Biochemist: What is the target, and how does the starting design sit on it?

Structural biologist: The target is a BFN domain-containing protein from unclassified Armatimonadota, possibly just one domain. The binder is a nanobody, numbered sequentially rather than by an antibody scheme. Every structure and binding effect here is computed and would need confirming by experiment.

Biochemist: The target reads: MGELVEVQVEGVFAAENNGNISRFVLVTDGERRLPIMIGPYEASAISLALEGTHPDRPMTHDLLRNIVDKLGATLTRVVIDDLWNGTYYAKLYFRTDKEEMEIDSRPSDAIALSIRFGSTILVSDGILETGLEE

And the starting nanobody: QVQLVESGGGLVQVGGSLRLSCVVSGSDGVPLMMGWYRQAPGKRREMVADILIFGKPFYAGSVKGRFTISRDNAKKTSYLQMNNVKPEDTGVYYCRLVEEGIYWGQGTQVTVSS

A model of the two together, with the target as the first chain:
Amino acid sequence: MGELVEVQVEGVFAAENNGNISRFVLVTDGERRLPIMIGPYEASAISLALEGTHPDRPMTHDLLRNIVDKLGATLTRVVIDDLWNGTYYAKLYFRTDKEEMEIDSRPSDAIALSIRFGSTILVSDGILETGLEE
Amino acid sequence: QVQLVESGGGLVQVGGSLRLSCVVSGSDGVPLMMGWYRQAPGKRREMVADILIFGKPFYAGSVKGRFTISRDNAKKTSYLQMNNVKPEDTGVYYCRLVEEGIYWGQGTQVTVSS
């Protein structure tokens, strides 16, 4: 298990690439940067959360926040700790009265939820440096 | 298969200049980010410069003002212009790209002599 480093979301970006739109979220520890490719719906979810925009009705990640709240849990942190075959993997850590639970997630969803909960985003130092978890 | 080939390394005198190039092959698209990292003997690999697909660069504090990163998306190539080099710039310079994953080149040696 490698050292975990706190990162912040620097922004969501879109670029034309061979006639297609590529979207990515950029995270940083203040020095190093990691772009994570995301889909258009996840890009919208992250952007709305960063802006503090609340649509008239909950979108998916707002609904997820509400469900977690109603069940009496909170998102304490997200960890992006694995890169396999070009794909990043994340874990969500939820706390209830009885226990802490780990749930696998796409990094895009993990980031969208973390912003809504105000949770810490952690990335393994190995992924930031080499793209591999130790 | 994505491959990265660095060139331009070598011996350079203190205060001199050197230009590194990295050519990407085997990629269907243009990389989201290209960059240069370096490793001196006995030290961790450290970031030198990164550049996003639309040309926004980032630099380590130790090279800011002396090094310039650029990219040519049509050629899938990044360049690192190293000016006013110092002994602490000595090391193996690795090209790095990010697309769907992180890929590294084999490295090119830069040696700064007094």

Structural biologist: The nanobody's CDR1 and CDR2 cover target strands, with Leu32, Leu52 and Phe54 against a hydrophobic patch of Phe13, Phe24, Leu26 and Met37. In CDR3, Val98 rests on target Pro35. Framework Arg44 forms salt bridges with target Asp125 and Glu129, on a helix.

Biochemist: Does the first trial, G29Y, R96Y, G101D and I102V, improve or spoil binding?

Structural biologist: It is predicted to spoil it, leaving no reliable pose. In CDR3, Ile102 lay against target Leu34 and Gly131, while Arg96 only grazed the surface. Valine shortens the first and tyrosine removes the second's charge, but four simultaneous swaps obscure the cause.

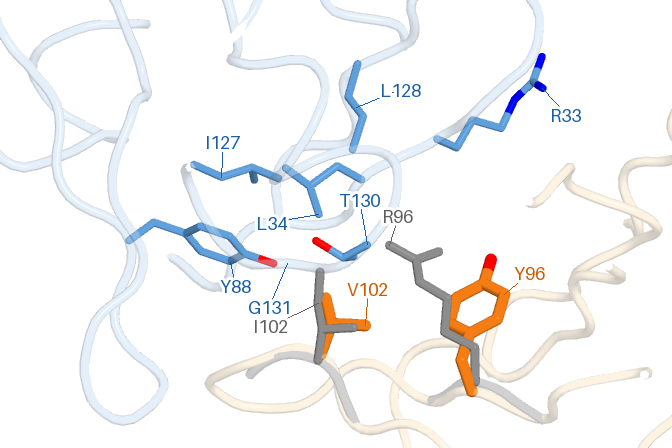
I102V and R96Y, overlaid on the earlier pose near target Arg33, Leu34 and Gly131, with old side chains gray, new ones orange and target residues blue. These views use one predicted model apiece and draw its polar contacts as dashes; the text goes by what most predictions agree on, which may be fewer bonds.

Biochemist: Would G29H, L52E, V98P and E100D be preferred over the best design so far?

Structural biologist: No, the starting design is predicted to bind far better, and the variant's placement is uncertain. Leu52 sat on target Phe24 and Leu26, where burying a charge is probably costly. Proline at 98 could also distort CDR3.

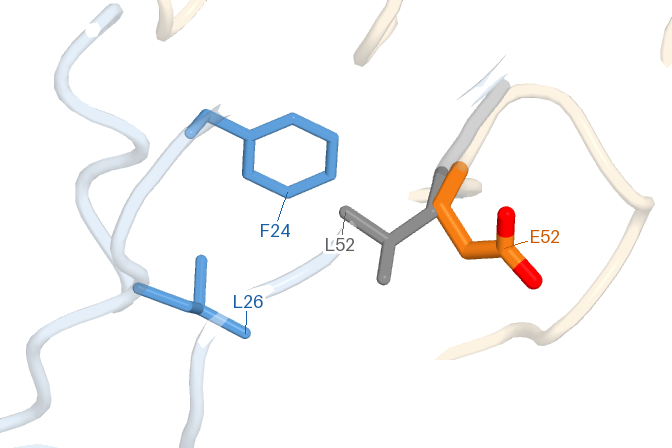
L52E, overlaid on the earlier pose beside target Phe24 and Leu26.

Biochemist: Do L32F, F58Y, R96L and G101S make the association less stable?

Structural biologist: Yes, much less in the prediction, with no dependable pose. Leu32 fitted against target Phe24 and Met37, and a rigid ring may crowd that spot, though the other swaps could contribute.

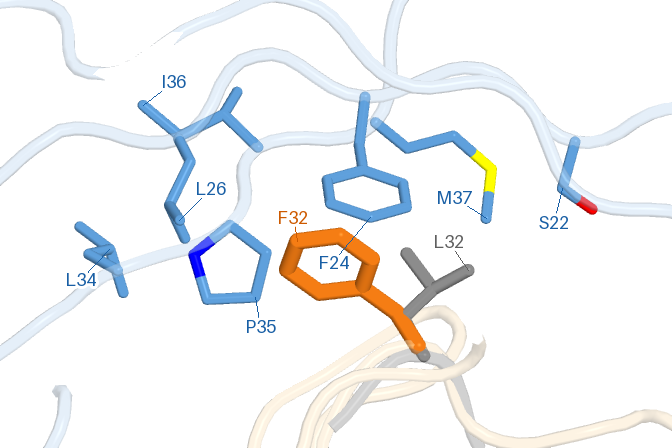
L32F, overlaid on the earlier pose near target Phe24, Pro35 and Met37.

Biochemist: Do D28V and L32Y, both in CDR1, help or hurt?

Structural biologist: They are predicted to hurt, and the binder has no clear placement. Asp28 hydrogen-bonded to target Asn18 through backbone, so its side chain's role is unclear. Tyrosine at 32 again suggests a ring is too bulky there.

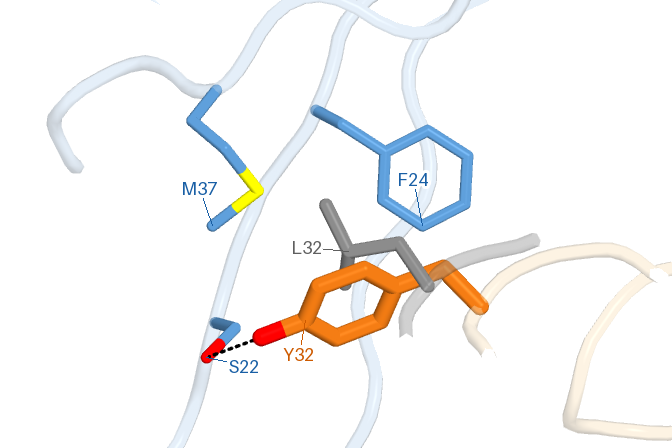
L32Y beside target Ser22, Phe24 and Met37.

Biochemist: Would L52Y with F58I engage the target better?

Structural biologist: No, predicted binding is far worse, without a trustworthy pose. These CDR2 residues both touched target Leu26, and Phe58 also lay against target Arg33. Tyrosine may overfill position 52, while isoleucine offers the arginine no flat face.

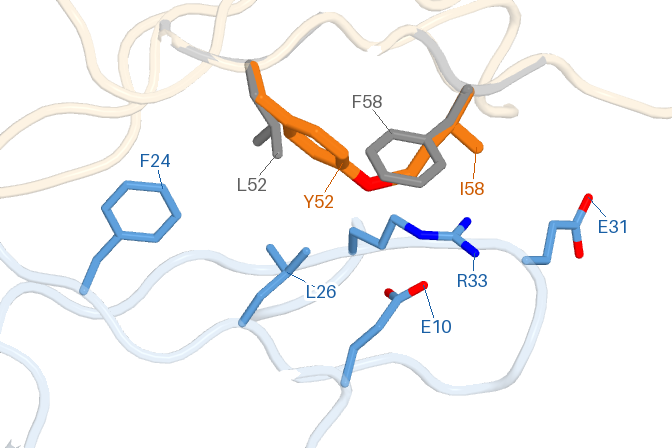
L52Y and F58I, overlaid on the earlier pose near target Phe24, Leu26 and Arg33.

Biochemist: Do L52I and E100D destabilize the complex?

Structural biologist: No, computed stability is about the same, so neither is kept. The pose shifts: Ile52 meets target Phe13 and Arg33 instead of Phe24 and Leu26, and position 100 stays peripheral. Binder Asp50 gains a salt bridge to target Arg33, while Leu32 loses target Met37. Gains and losses seem to cancel.

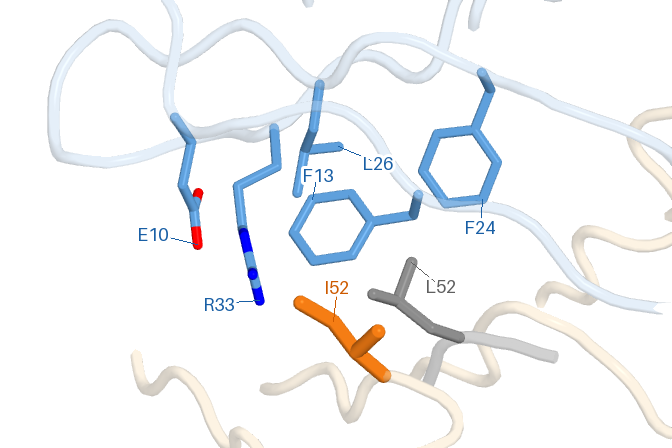
L52I among target Phe13, Phe24, Leu26 and Arg33.

Biochemist: Do M33Y and I102G improve or spoil binding?

Structural biologist: Neither, by the prediction, so the starting design stays. Tyr33 keeps methionine's contact with target Pro35 but loses Arg33, and Gly102 gives up target Leu34 and Gly131. New contacts, including that same Asp50 salt bridge, may compensate. A large side chain at 102 appears dispensable here.

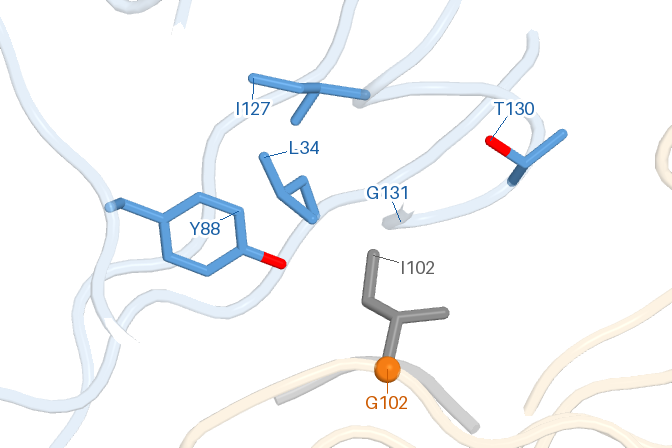
I102G near target Leu34, Tyr88 and Gly131.

Biochemist: Is I53N with F58D preferable to the best design so far?

Structural biologist: No, the starting design is expected to bind better, and the variant finds no settled position. Both swaps make hydrophobic contacts polar: Ile53 touched target Ala15, and Phe58 covered target Leu26 and Arg33. Aspartate might also be repelled by target Glu10.

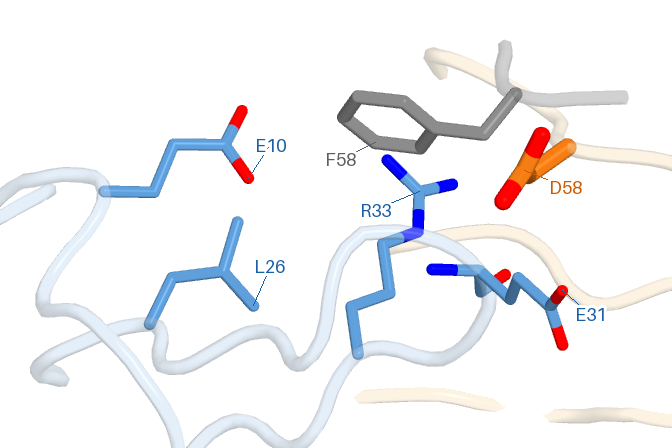
F58D near target Glu10, Leu26 and Arg33.

Biochemist: Do G29F, L32I, I53V and F58Y make the association less stable?

Structural biologist: No, it is predicted to become more stable, and all four are carried forward. Ile32 keeps target Phe24 and Met37 and adds Pro35. Tyr58 stays on target Arg33 and trades Leu26 for a hydrogen bond to Glu10, which its hydroxyl makes possible. Phe29 and Val53 make only glancing contact. Positions 32 and 58 are plausible contributors, but neither is isolated, and F58Y also appeared in a poorer combination.

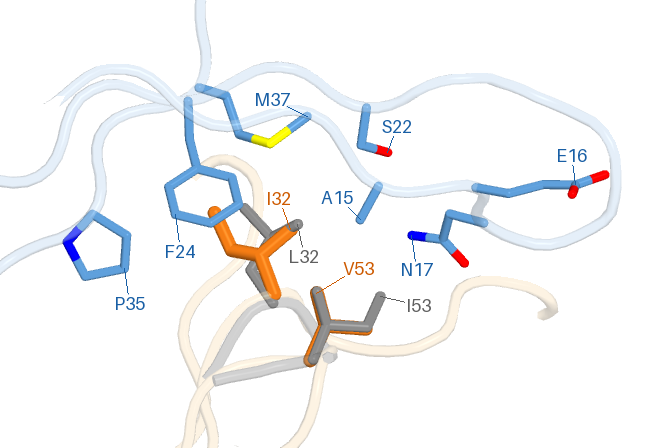
L32I and I53V near target Ala15, Phe24, Pro35 and Met37.

Biochemist: What do L52E and E99R do to binding?

Structural biologist: They are predicted to spoil it badly, and no convincing pose remains. Glu99 only skimmed the target, whereas Leu52 pressed on target Phe24 and Leu26. Both variants with glutamate at 52 fare very poorly, suggesting this patch resists charge.

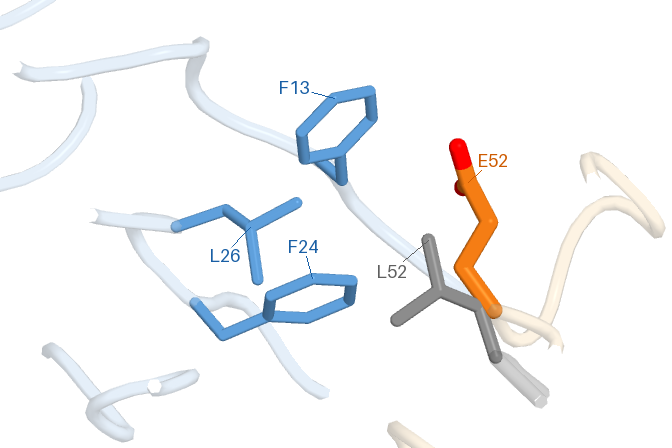
L52E beside target Phe13, Phe24 and Leu26.

Biochemist: Would F29G with G55E be preferred?

Structural biologist: No, the best design so far is modelled to bind better, and the variant's pose is unresolved. Phe29 merely brushed target Asn17 and Asn18, and Gly55 had no consistent contact, so contacts don't explain this. Adding one glycine and removing another might alter the loops.

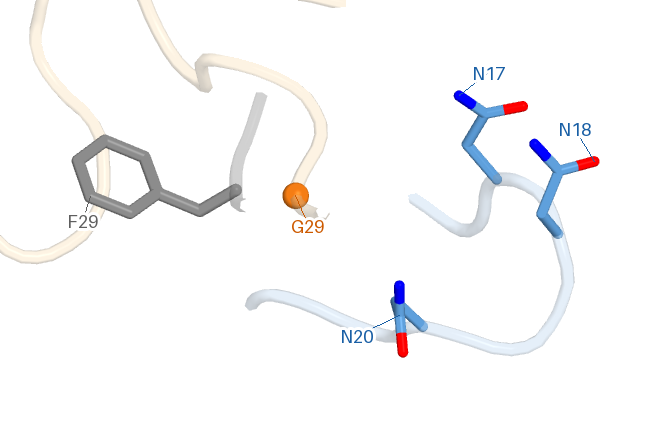
F29G near target Asn17, Asn18 and Asn20.

Biochemist: Do I32T and F54Y weaken the association?

Structural biologist: Yes, greatly in the prediction, with no firm placement. Ile32 touched target Phe24, Pro35 and Met37, and Phe54 lay against target Phe13 and Phe24. Each swap brings a hydroxyl into nonpolar surroundings, where it may shed water without finding a partner.

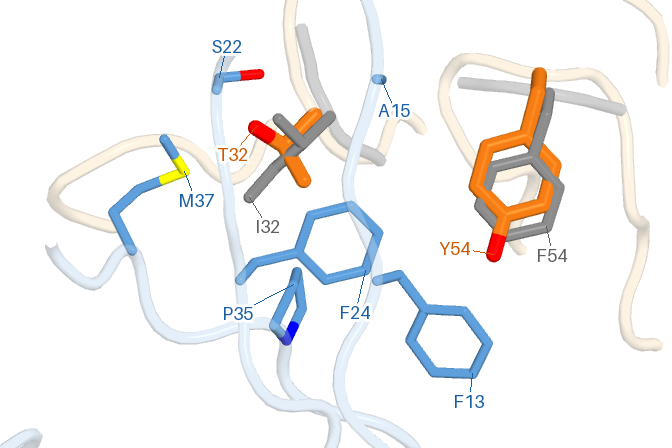
I32T and F54Y near target Phe13, Phe24, Pro35 and Met37.

Biochemist: Do F29W, V30Y, I32L and R96S improve or spoil binding?

Structural biologist: They are predicted to spoil it severely, and the pose is uncertain. Val30 made a backbone hydrogen bond with target Asn17, which two adjacent large rings might disturb. Leucine at 32 was tolerated in the starting design, so it seems an unlikely sole cause.

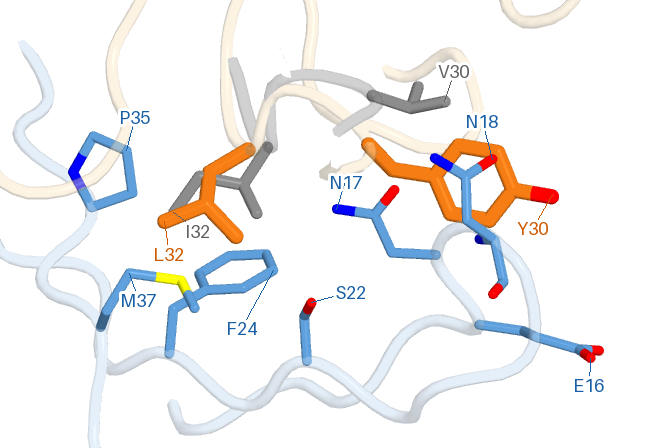
I32L and V30Y, overlaid on the earlier pose near target Asn17, Phe24 and Met37.

Biochemist: Would F54Y, Y58N, R96S and G101E engage the target better?

Structural biologist: No, the best design so far is predicted to bind far better, and the variant cannot be placed reliably. Position 54 again gains a hydroxyl near target Phe13, and Asn58 lacks the ring and reach that served target Arg33 and Glu10. Every variant replacing Arg96 fares worse too, though its light contacts don't say why.

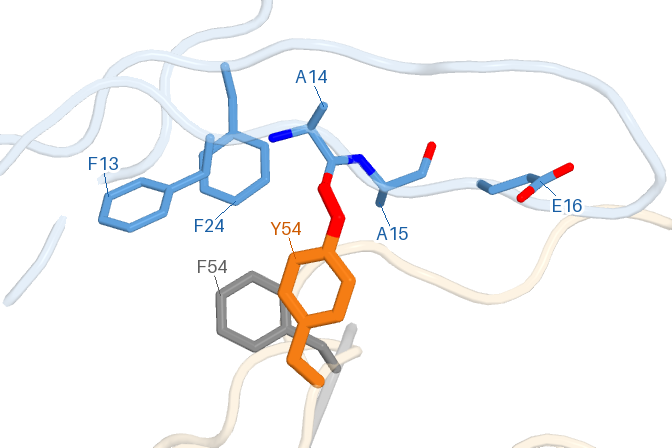
F54Y beside target Phe13, Ala15 and Phe24.

Biochemist: Do V98W and E99D make the association less stable?

Structural biologist: No, computed stability rises, and both are kept. Trp98 sits on target Pro35 as valine did, but an indole offers proline a broad aromatic face, which may explain the gain. Asp99 only brushes target Met37. Elsewhere, Tyr58 adds packing against target Glu10 and Leu26.

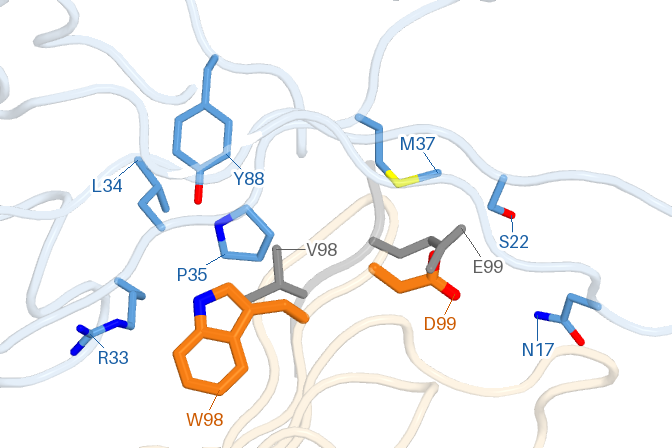
V98W and E99D near target Pro35, Met37 and Tyr88.

Biochemist: Do W98V and D99A help or hurt?

Structural biologist: They are predicted to hurt, so Trp98 and Asp99 stay. The partners are unchanged: target Pro35 for position 98 and, faintly, Met37 for 99. That fits the larger ring mattering, although position 99 changes both times.

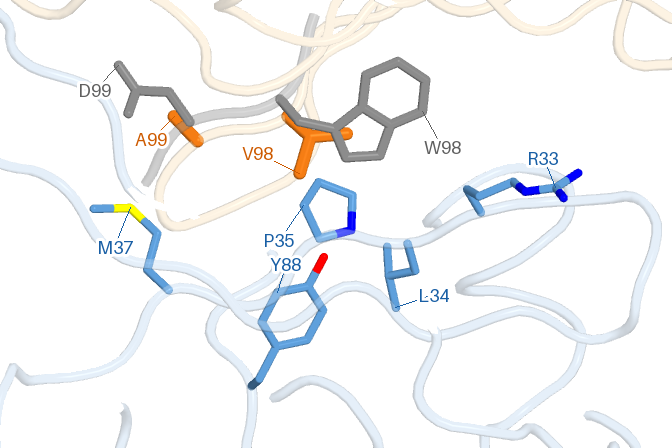
W98V and D99A near target Pro35, Met37 and Tyr88.

Biochemist: Would V30P with P31L be preferred over the best design so far?

Structural biologist: Yes, it is predicted to bind better, and both swaps are adopted. Pro30 exchanges valine's backbone hydrogen bond to target Asn17 for packing against Ala15, Glu16, Asn17 and Ser22. Position 31 makes no lasting contact before or after. Binder Asp28 now forms backbone hydrogen bonds with target Asn17 and Asn20 instead of Asn18, and Phe29 rests on Asn20, though Arg44 loses its salt bridge to target Glu129. Moving the proline probably reshapes CDR1 to fit.

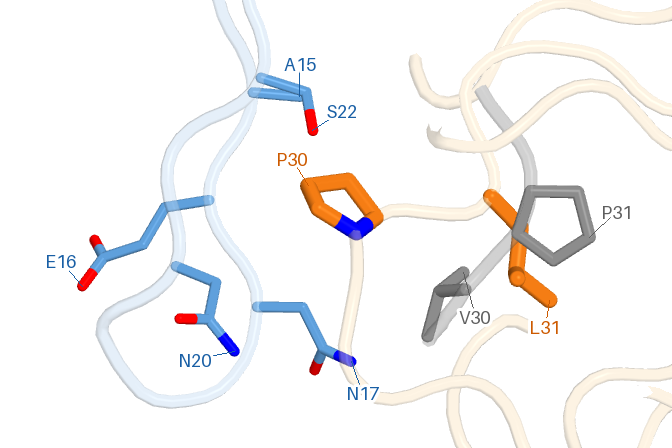
V30P and P31L near target Ala15, Glu16, Asn17, Asn20 and Ser22.

Biochemist: Which design comes out best overall?

Structural biologist: That one, carrying G29F, V30P, P31L, L32I, I53V, F58Y, V98W and E99D. It is predicted to bind far better than the start, with a confidently modelled interface.

Its sequence is: QVQLVESGGGLVQVGGSLRLSCVVSGSDFPLIMMGWYRQAPGKRREMVADILVFGKPYYAGSVKGRFTISRDNAKKTSYLQMNNVKPEDTGVYYCRLWDEGIYWGQGTQVTVSS

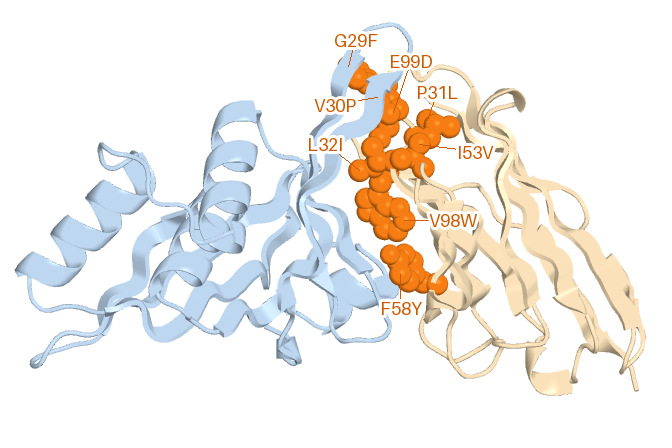
The final complex, with the target pale blue, the binder pale orange and side chains that differ from the start as orange spheres.

Biochemist: So what does this target want from a binder?

Structural biologist: The predictions favor hydrophobic cover for its strands: isoleucine at binder position 32 on target Phe24, Pro35 and Met37, leucine at 52 on Phe24 and Leu26, phenylalanine at 54 on Phe13 and Ala15, and tryptophan at 98 on Pro35. At the edges, they favor Tyr58 meeting target Glu10 and Arg33, and Pro30 in a CDR1 whose backbone bonds to target Asn17 and Asn20. Framework Arg44 and Trp104 hold the helical side, at target Asp125 and Thr130.

They disfavor rings or threonine at binder position 32, glutamate or tyrosine at 52, tyrosine at 54, losing the ring at 58 and replacing Arg96. Those swaps all come in combinations, so each warning is an inference.